Designing a nanobody against a DUF732 protein

The surface that this nanobody covered on its target, a DUF732 domain-containing protein from Roseofilum, was mostly helical, with loops from both ends of the chain also taking part. It mixed hydrophobic side chains with small and polar residues. All structures and changes in binding described here were computed, and none was measured experimentally.

Target sequence: MNQSVSFDDFLPTLLTPVESQAYQAIGQEQALELGQQTCSALNSGQTLEEHVRNVAQQLVSDGITEEQAQAIGGLSGKVIVAAVATLCPQHTTQLQQLELPLR

Starting nanobody: DVQLVESGGGLVQPGGSLRLSCAYSGSIDIILFMDWYRQAPGKERELVAGILEFEVVQADSTNYADSVKGRFTISRDSAKNTVYLQMNSLKPEDTAVYYCNAYVFVDNTLRQYWGQGTQVTVSS

Modelled complex:
């Protein structure tokens, strides 16, 4: 049996309760769209590091509260991981670069 | 080929503790996420706790179901190729078969693997 894992099945398994609440608020379709945007950026030549930085900057400019930043920031990071893992796995080696303990 | 083997289940009194182990082996490129599920008789399999291999943009790489938070702790010892579930303050409702699950890359594809399960029984 061929058992590849889909984005919609994988993402919810990664989420903390507060991130899951944020996911419920934006909805499954919006989360998938954000994941597809990650893959489009990587396919166009942007590095995963650059993409993560751009997402973080967008969250800051949206003026969210500290509690929202934890939930939305965590969700955004896990959307990126899930998208690379399931939608554009050719970029998976870049996930190892994010594992390095750099400041 | 990837294998997951659970151990550490058993019979324990309410309030007691157990530590489950999940030993993994095989040709694994990257382990992305590992978690524990449980299934009580007549119920659906449910997520208990998970541990994410990478720290993407958050400080917390673990997650827990609300029903076990504060009582259960997931951890990983990469040197022993093992993930643990420390279960404290056990209750009768924790009685279930506990399954280890892993999302790993094999041949540049994310795949899901399950262990065979280990029984945990909490009764007075």
């Amino acid at each position: 049996m061929n058992q590849s894992v889909s984005f919609d099945d994988f993402l919810p398994t990664l989420l903390t309760p507060v991130e899951s609440q944020a996911y419920q608020a934006i909805g499954q379709e919006q989360a998938l769209e954000l994941g597809q945007q990650t893959c489009s950026a990587l396919n166009s030549g942007q590095t995963l590091e650059e993409h993560v930085r751009n997402v973080a900057q967008q969250l800051v400019s949206d003026g969210i509260t500290e509690e929202q930043a934890q939930a939305i920031g965590g969700l955004s990071g896990k959307v990126i991981v899930a998208a690379v893992a399931t939608l554009c796995p050719q970029h998976t080696t870049q996930l190892q670069q994010l594992e390095l303990p750099l400041r | 080929d990837v294998q997951l083997v659970e151990s550490g289940g058993g019979l324990v009194q309410p309030g007691g503790s157990l530590r489950l182990s999940c030993a993994y082996s095989g040709s694994i490129d990257i382990i992305l996420f590992m978690d524990w599920y449980r299934q009580a008789p007549g119920k659906e399999r449910e997520l208990v706790a998970g541990i994410l291999e990478f720290e993407v943009v958050q400080a917390d790489s673990t997650n827990y179901a609300d029903s076990v938070k504060g009582r259960f702790t997931i951890s990983r010892d990469s040197a022993k190729n093992t993930v643990y579930l420390q279960m404290n303050s056990l209750k009768p409702e924790d009685t279930a078969v506990y399954y280890c699950n892993a999302y790993v890359f094999v041949d540049n594809t994310l795949r899901q693997y399950w262990g065979q399960g280990t029984q945990v029984t909490v009764s007075s």

Residues are numbered sequentially along each chain, not by an antibody scheme. Every edit was made in the binder, on the running best.

1. The first round changed Phe54 to Val and Gln58 to Phe in CDR2, and Thr109 to Val in CDR3. Predicted affinity went up. Gln58 had only grazed target Gly74, whereas Phe58 lay against target Val55, Ala56, Gly73, Ser76 and Gly77, mostly small residues that plausibly left room for a flat ring. Val54 kept target Leu95 but gave up Gln96 and Glu99, and Val109 settled against target Ser4. No single edit could be credited, and all three were carried forward.

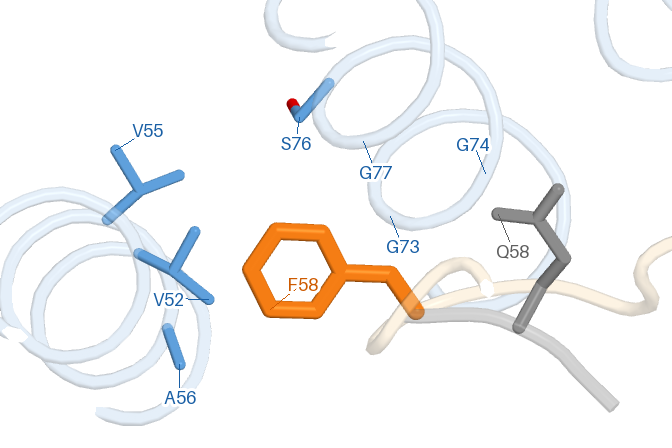
Gln58 to Phe, with the old side chain gray, the new one orange, and target residues including Val55, Ala56, Gly73 and Gly77 blue. In every panel, a dashed line is a polar contact in that particular model; the text goes by what most predictions agree on, which may be fewer bonds.

2. This round changed Leu110 to Gly and Arg111 to Lys in CDR3. According to the model, the pair likely diminished binding greatly. Leu110 had rested on target Val5 and Phe10 and shared a backbone hydrogen bond with Val5, while Arg111 had bonded to the backbone of target Asn2. The variant could not be placed reliably. Glycine may have both removed packing and loosened the loop.

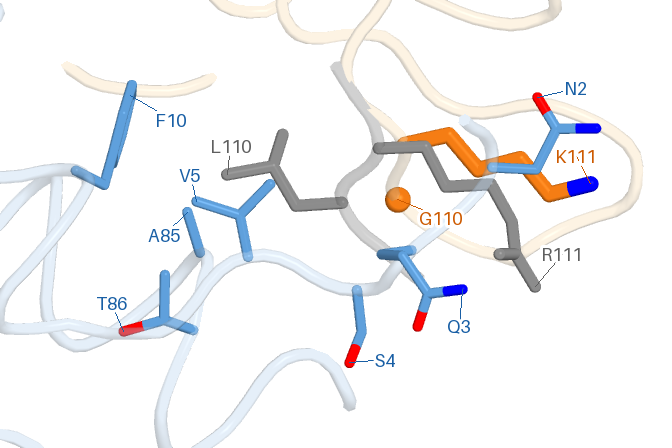
Leu110 to Gly and Arg111 to Lys, overlaid on the earlier pose, beside target Asn2, Val5 and Phe10.

3. Next came Leu32 to Ala in CDR1, Glu55 to Arg in CDR2 and Asn108 to Leu in CDR3. Following these edits, the nanobody was predicted to bind much more weakly. Leu32 had touched target Phe10 and Val81, but alanine scarcely reached Phe10. Arg55 lost the glutamate's contact with target Leu100. Leu108 sat closer against target Pro89, which apparently did not make up for the lost packing.

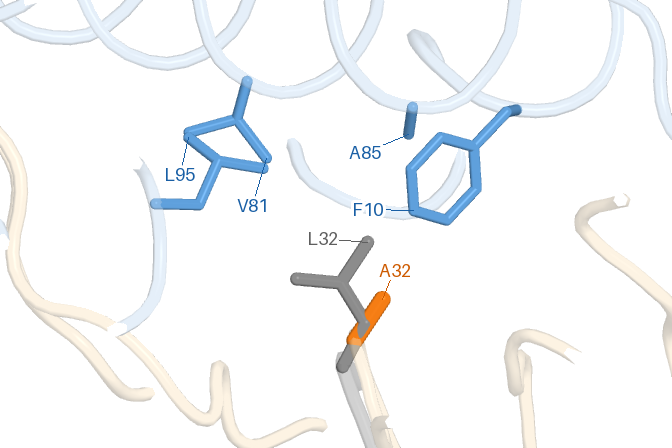
Leu32 to Ala, with target Phe10, Val81, Ala85 and Leu95.

4. The edits were Phe58 to Arg and Leu110 to Arg. The direction of predicted binding was steeply downward. No dependable pose emerged. Phe58 had covered the patch around target Ala56 and Gly73, and Leu110 the one at target Val5 and Phe10. Neither patch offered an acidic partner, so burying a positive charge was probably costly.

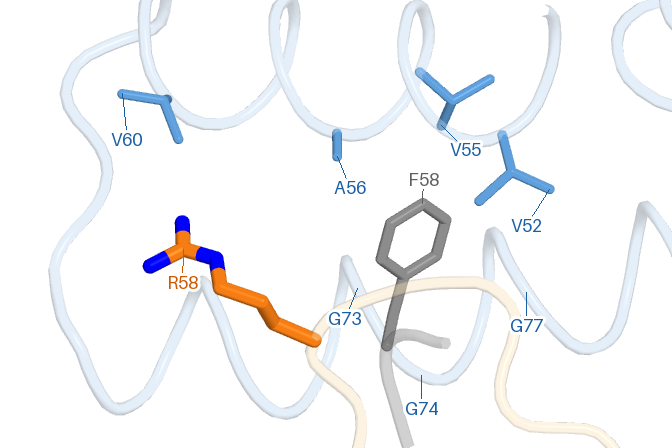
Phe58 to Arg, near target Val55, Ala56, Gly73 and Gly77.

5. Val54 to Trp was tried alone in CDR2. Modelled binding deteriorated sharply against the running best. Valine had leaned on target Leu95, and with tryptophan the complex became uncertain. Because phenylalanine had fitted here in the starting design, the likely trouble was the still larger indole, not aromatic character as such.

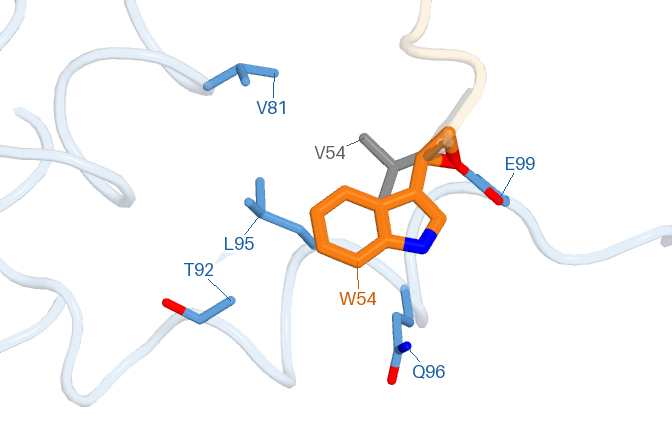
Val54 to Trp, among target Val81, Leu95, Gln96 and Glu99.

6. This round paired Phe33 to Leu in CDR1 with Leu52 to Phe in CDR2. Predicted affinity went far down. Phe33 had spanned target Phe10, Thr13 and Leu14, and Leu52 had shared that last contact. The variant gave no trustworthy pose. Since both positions stayed hydrophobic, side-chain shape probably mattered.

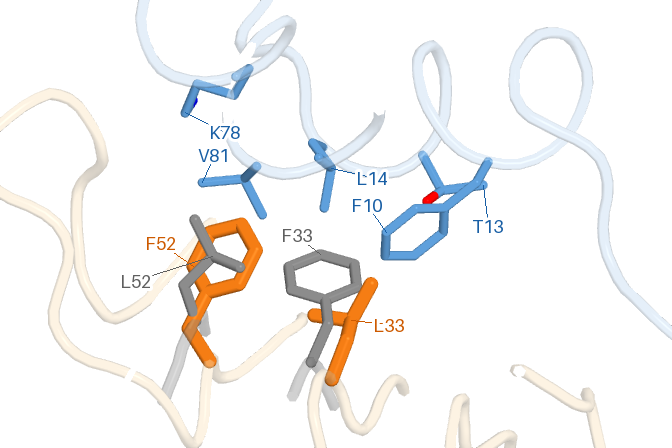
Phe33 to Leu and Leu52 to Phe, with target Phe10, Thr13 and Leu14.

7. Leu52 to Ile came with Tyr103 to Ile in CDR3. The model suggested that they greatly diminished binding. The tyrosine had lain across target Val5, Phe10 and Thr13, and Leu52 against target Leu14. New contacts could not be assigned. Isoleucine may have been too short to replace the ring, or awkwardly branched at position 52.

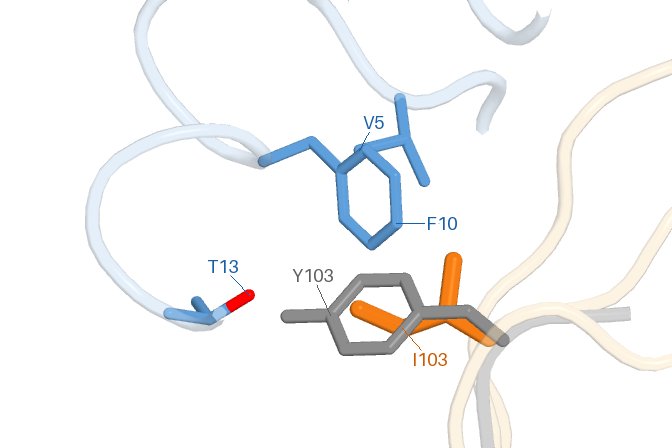
Tyr103 to Ile, overlaid on the earlier pose, with target Val5, Phe10 and Thr13.

8. The round combined Leu52 to Val, Asn108 to Leu and Leu110 to Asp. Afterwards the nanobody was expected to bind far more weakly, and its placement was unresolved. Asn108 had only brushed target Pro89, so the lost leucines were likelier causes. Valine had less reach toward target Leu14, and aspartate would have brought charge to nonpolar target Val5 and Phe10.

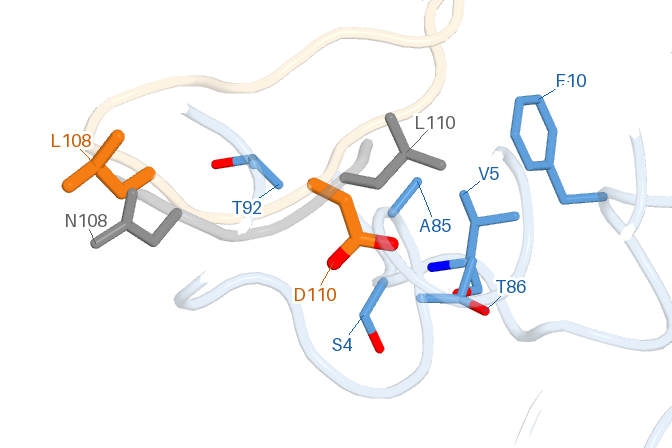
Leu110 to Asp and Asn108 to Leu, overlaid on the earlier pose, near target Val5, Phe10, Ala85 and Thr92.

9. Leu52 to Val was then paired with Tyr113 to Arg in CDR3. Computed binding moved sharply downward, with no reliable pose. Tyr113 had touched and hydrogen-bonded to target Asn2, and Leu52 had met target Leu14. Disturbing either could have been responsible.

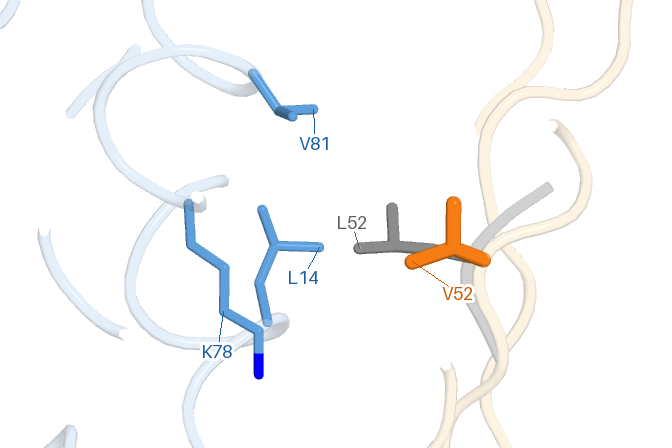
Leu52 to Val, overlaid on the earlier pose, with target Leu14, Lys78 and Val81.

10. The edits were Leu32 to Ile and Phe58 to Pro. Predicted binding deteriorated relative to the running best. Ile32 kept target Phe10 but not Val81, while Pro58 made no lasting contact where the ring had covered the target helices. Binder Asn63 also lost its hydrogen bond to the backbone of target Thr13. Proline, which restricts the backbone, may have reshaped CDR2 as well.

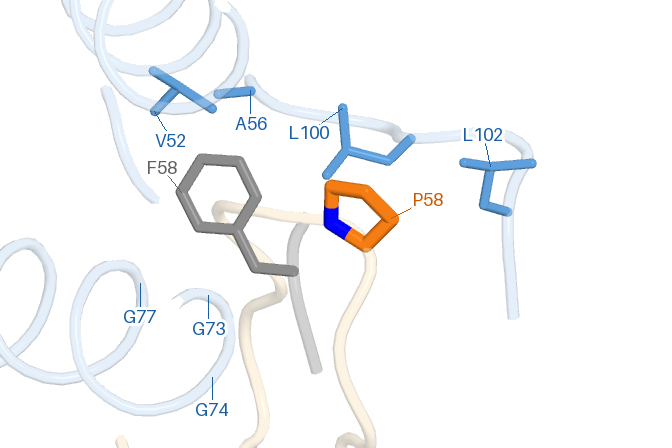
Phe58 to Pro, near target Ala56, Gly73, Gly74 and Gly77.

11. Arg111 to Ser was made alone. Predicted affinity stayed about the same, and the edit was not kept. Serine gave up the packing and hydrogen bond with target Asn2 and merely skimmed target Gln3 and Val5. The arginine's contacts thus seemed dispensable, pointing to Leu110 to Gly as the likelier cause in round 2.

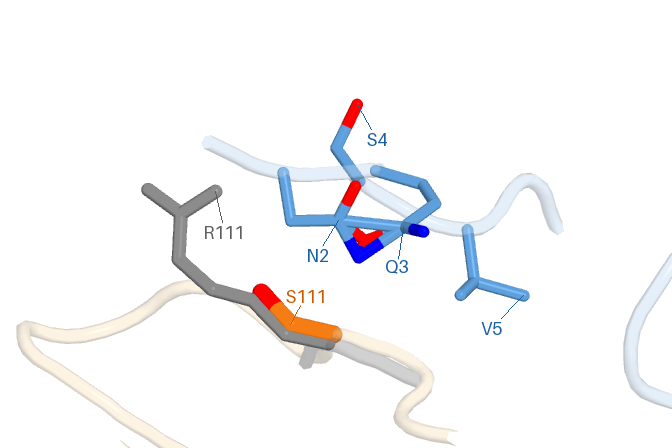
Arg111 to Ser, beside target Asn2, Gln3, Ser4 and Val5.

12. This round made Glu55 to Asp and Ala59 to Leu in CDR2, along with Leu110 to Ser. By the model's account, binding was likely much diminished, and no pose could be trusted. Glu55 had contacted target Leu100, and Ala59 had sat against target Gly74, where leucine might have been crowded. Small, polar serine was also probably a poor partner for target Val5 and Phe10.

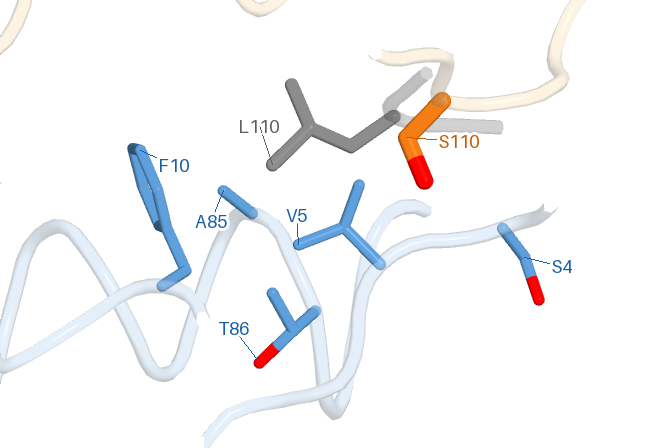
Leu110 to Ser, overlaid on the earlier pose, with target Val5, Phe10 and Thr86.

13. Phe33 to Leu, Tyr103 to Trp and Val109 to Ser came together. With these edits, the nanobody was predicted to bind more weakly. Leu33 lost target Phe10 and only just reached Thr13 and Leu14. Trp103 held target Val5 and Phe10 but not Thr13, and Ser109 let go of target Ser4. Thinner coverage of the helix bearing target Phe10 was a plausible cause.

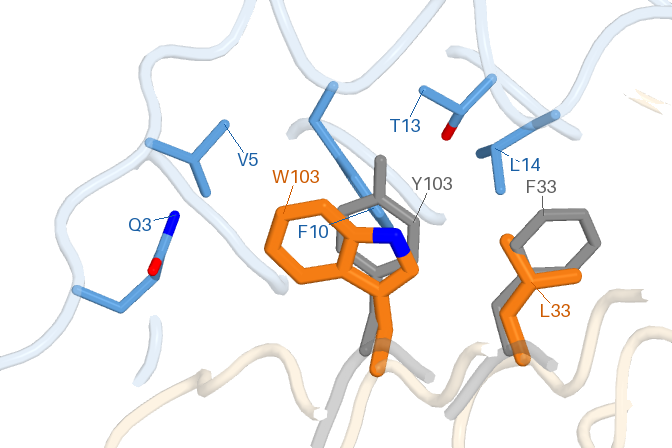
Tyr103 to Trp and Phe33 to Leu, with target Val5, Phe10, Thr13 and Leu14.

14. The sole edit was Phe105 to Met in CDR3. The direction of predicted binding was steeply upward, and the variant became the running best. Methionine touched target Ala85 and Thr92 just as phenylalanine had, so its own contacts did not explain the gain. Elsewhere, binder Ile30 reached target Thr92 and binder Leu110 reached target Thr86, while binder Asp66 left target Pro17. The slimmer, flexible side chain may have let its neighbors settle closer.

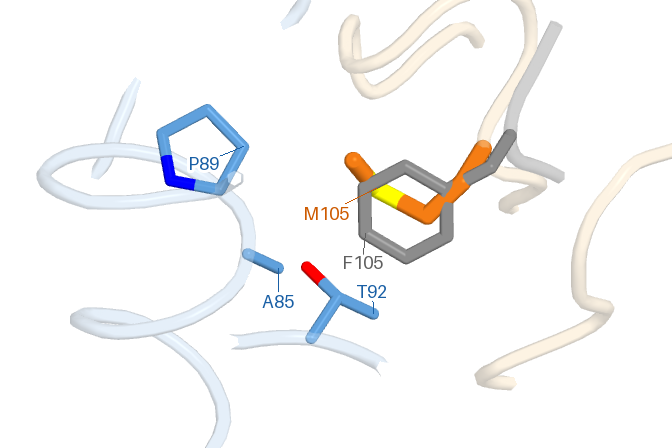
Phe105 to Met, with target Ala85, Pro89 and Thr92.

15. The round changed Leu32 to Lys and Phe33 to Glu. Modelled binding fell far below that of the running best, and the variant had no convincing placement. Both original residues had pressed on target Phe10, and Phe33 also on target Thr13 and Leu14. Charged groups would presumably have had to shed water there for little return.

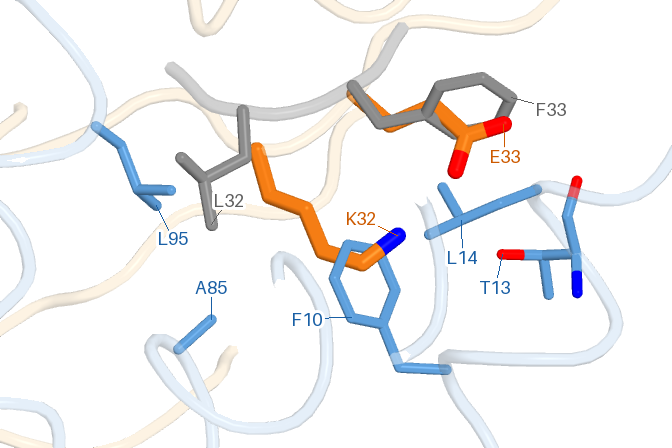
Leu32 to Lys and Phe33 to Glu, overlaid on the earlier pose, with target Phe10, Thr13 and Leu14.

16. Glu53 to Leu and Val57 to Phe were made in CDR2. Predicted affinity went up, and both were carried forward. Glu53 had lacked a steady partner, whereas Leu53 formed a backbone hydrogen bond with target Leu100. Val57 had touched target Val52 and Leu100, and Phe57 instead met the nonpolar group of target Val52, Ala56 and Ile80. Binder framework Arg76 also gained a salt bridge with target Glu99, which had been close to binder Glu53 in the starting design. Fuller packing and removal of a like charge could each have helped.

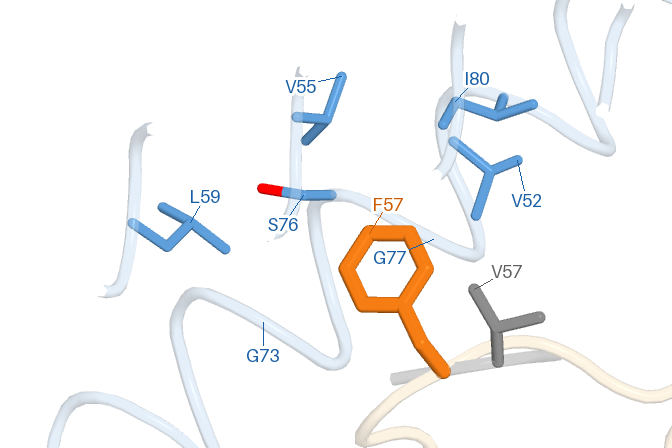
Val57 to Phe, near target Val52, Val55, Gly77 and Ile80.

17. Leu32 to Ile was tried alone. The model indicated little or no effect on binding, and leucine was retained. Isoleucine kept target Phe10 but lost Leu95. The Arg76 salt bridge also went, while binder Leu52 gained target Leu14 and binder Met105 gained target Pro89, perhaps in compensation. Although the background differed, this suggested that proline had caused the decline in round 10.

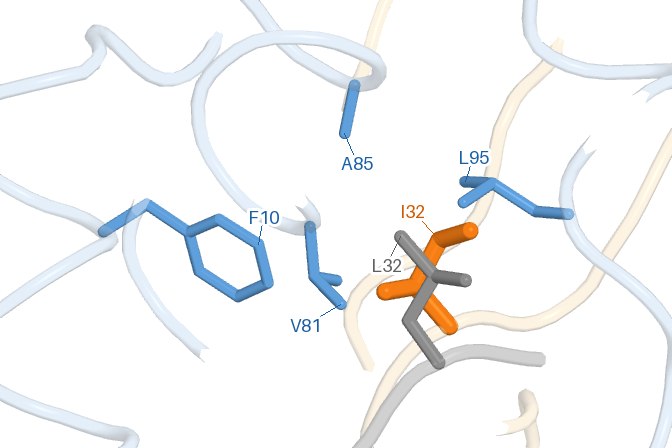
Leu32 to Ile, with target Phe10, Val81, Ala85 and Leu95.

The best design overall came from round 16. It carried Glu53 to Leu, Phe54 to Val, Val57 to Phe, Gln58 to Phe, Phe105 to Met and Thr109 to Val. Its interface was modelled with confidence, and its predicted binding was far better than at the start.

Final nanobody: DVQLVESGGGLVQPGGSLRLSCAYSGSIDIILFMDWYRQAPGKERELVAGILLVEVFFADSTNYADSVKGRFTISRDSAKNTVYLQMNSLKPEDTAVYYCNAYVMVDNVLRQYWGQGTQVTVSS

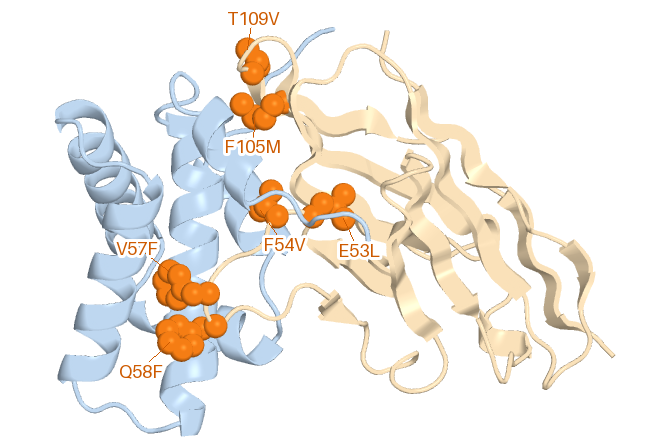
The whole final complex, with the target pale blue, the binder pale orange and side chains that differ from the start as orange spheres.

Against this target, the predictions favored a well-fitted hydrophobic cover around target Phe10. That meant rings at binder positions 33 and 103, leucine or isoleucine at 32, and leucine at 110, whose backbone also paired with target Val5. They favored flexible methionine over phenylalanine at binder position 105, the only gain traced to a single edit. In CDR2 they favored Leu53, Val54, Phe57 and Phe58, with the rings lying on the target helices near Ala56, though these residues arrived in groups. Binder Arg111 appeared replaceable.

The predictions disfavored tryptophan at binder position 54. They also disfavored every variant that replaced binder Leu52, shortened Leu110, put alanine at 32 or proline at 58, or brought charge to 32, 33, 58 or 110, although each of those warnings came from combined edits.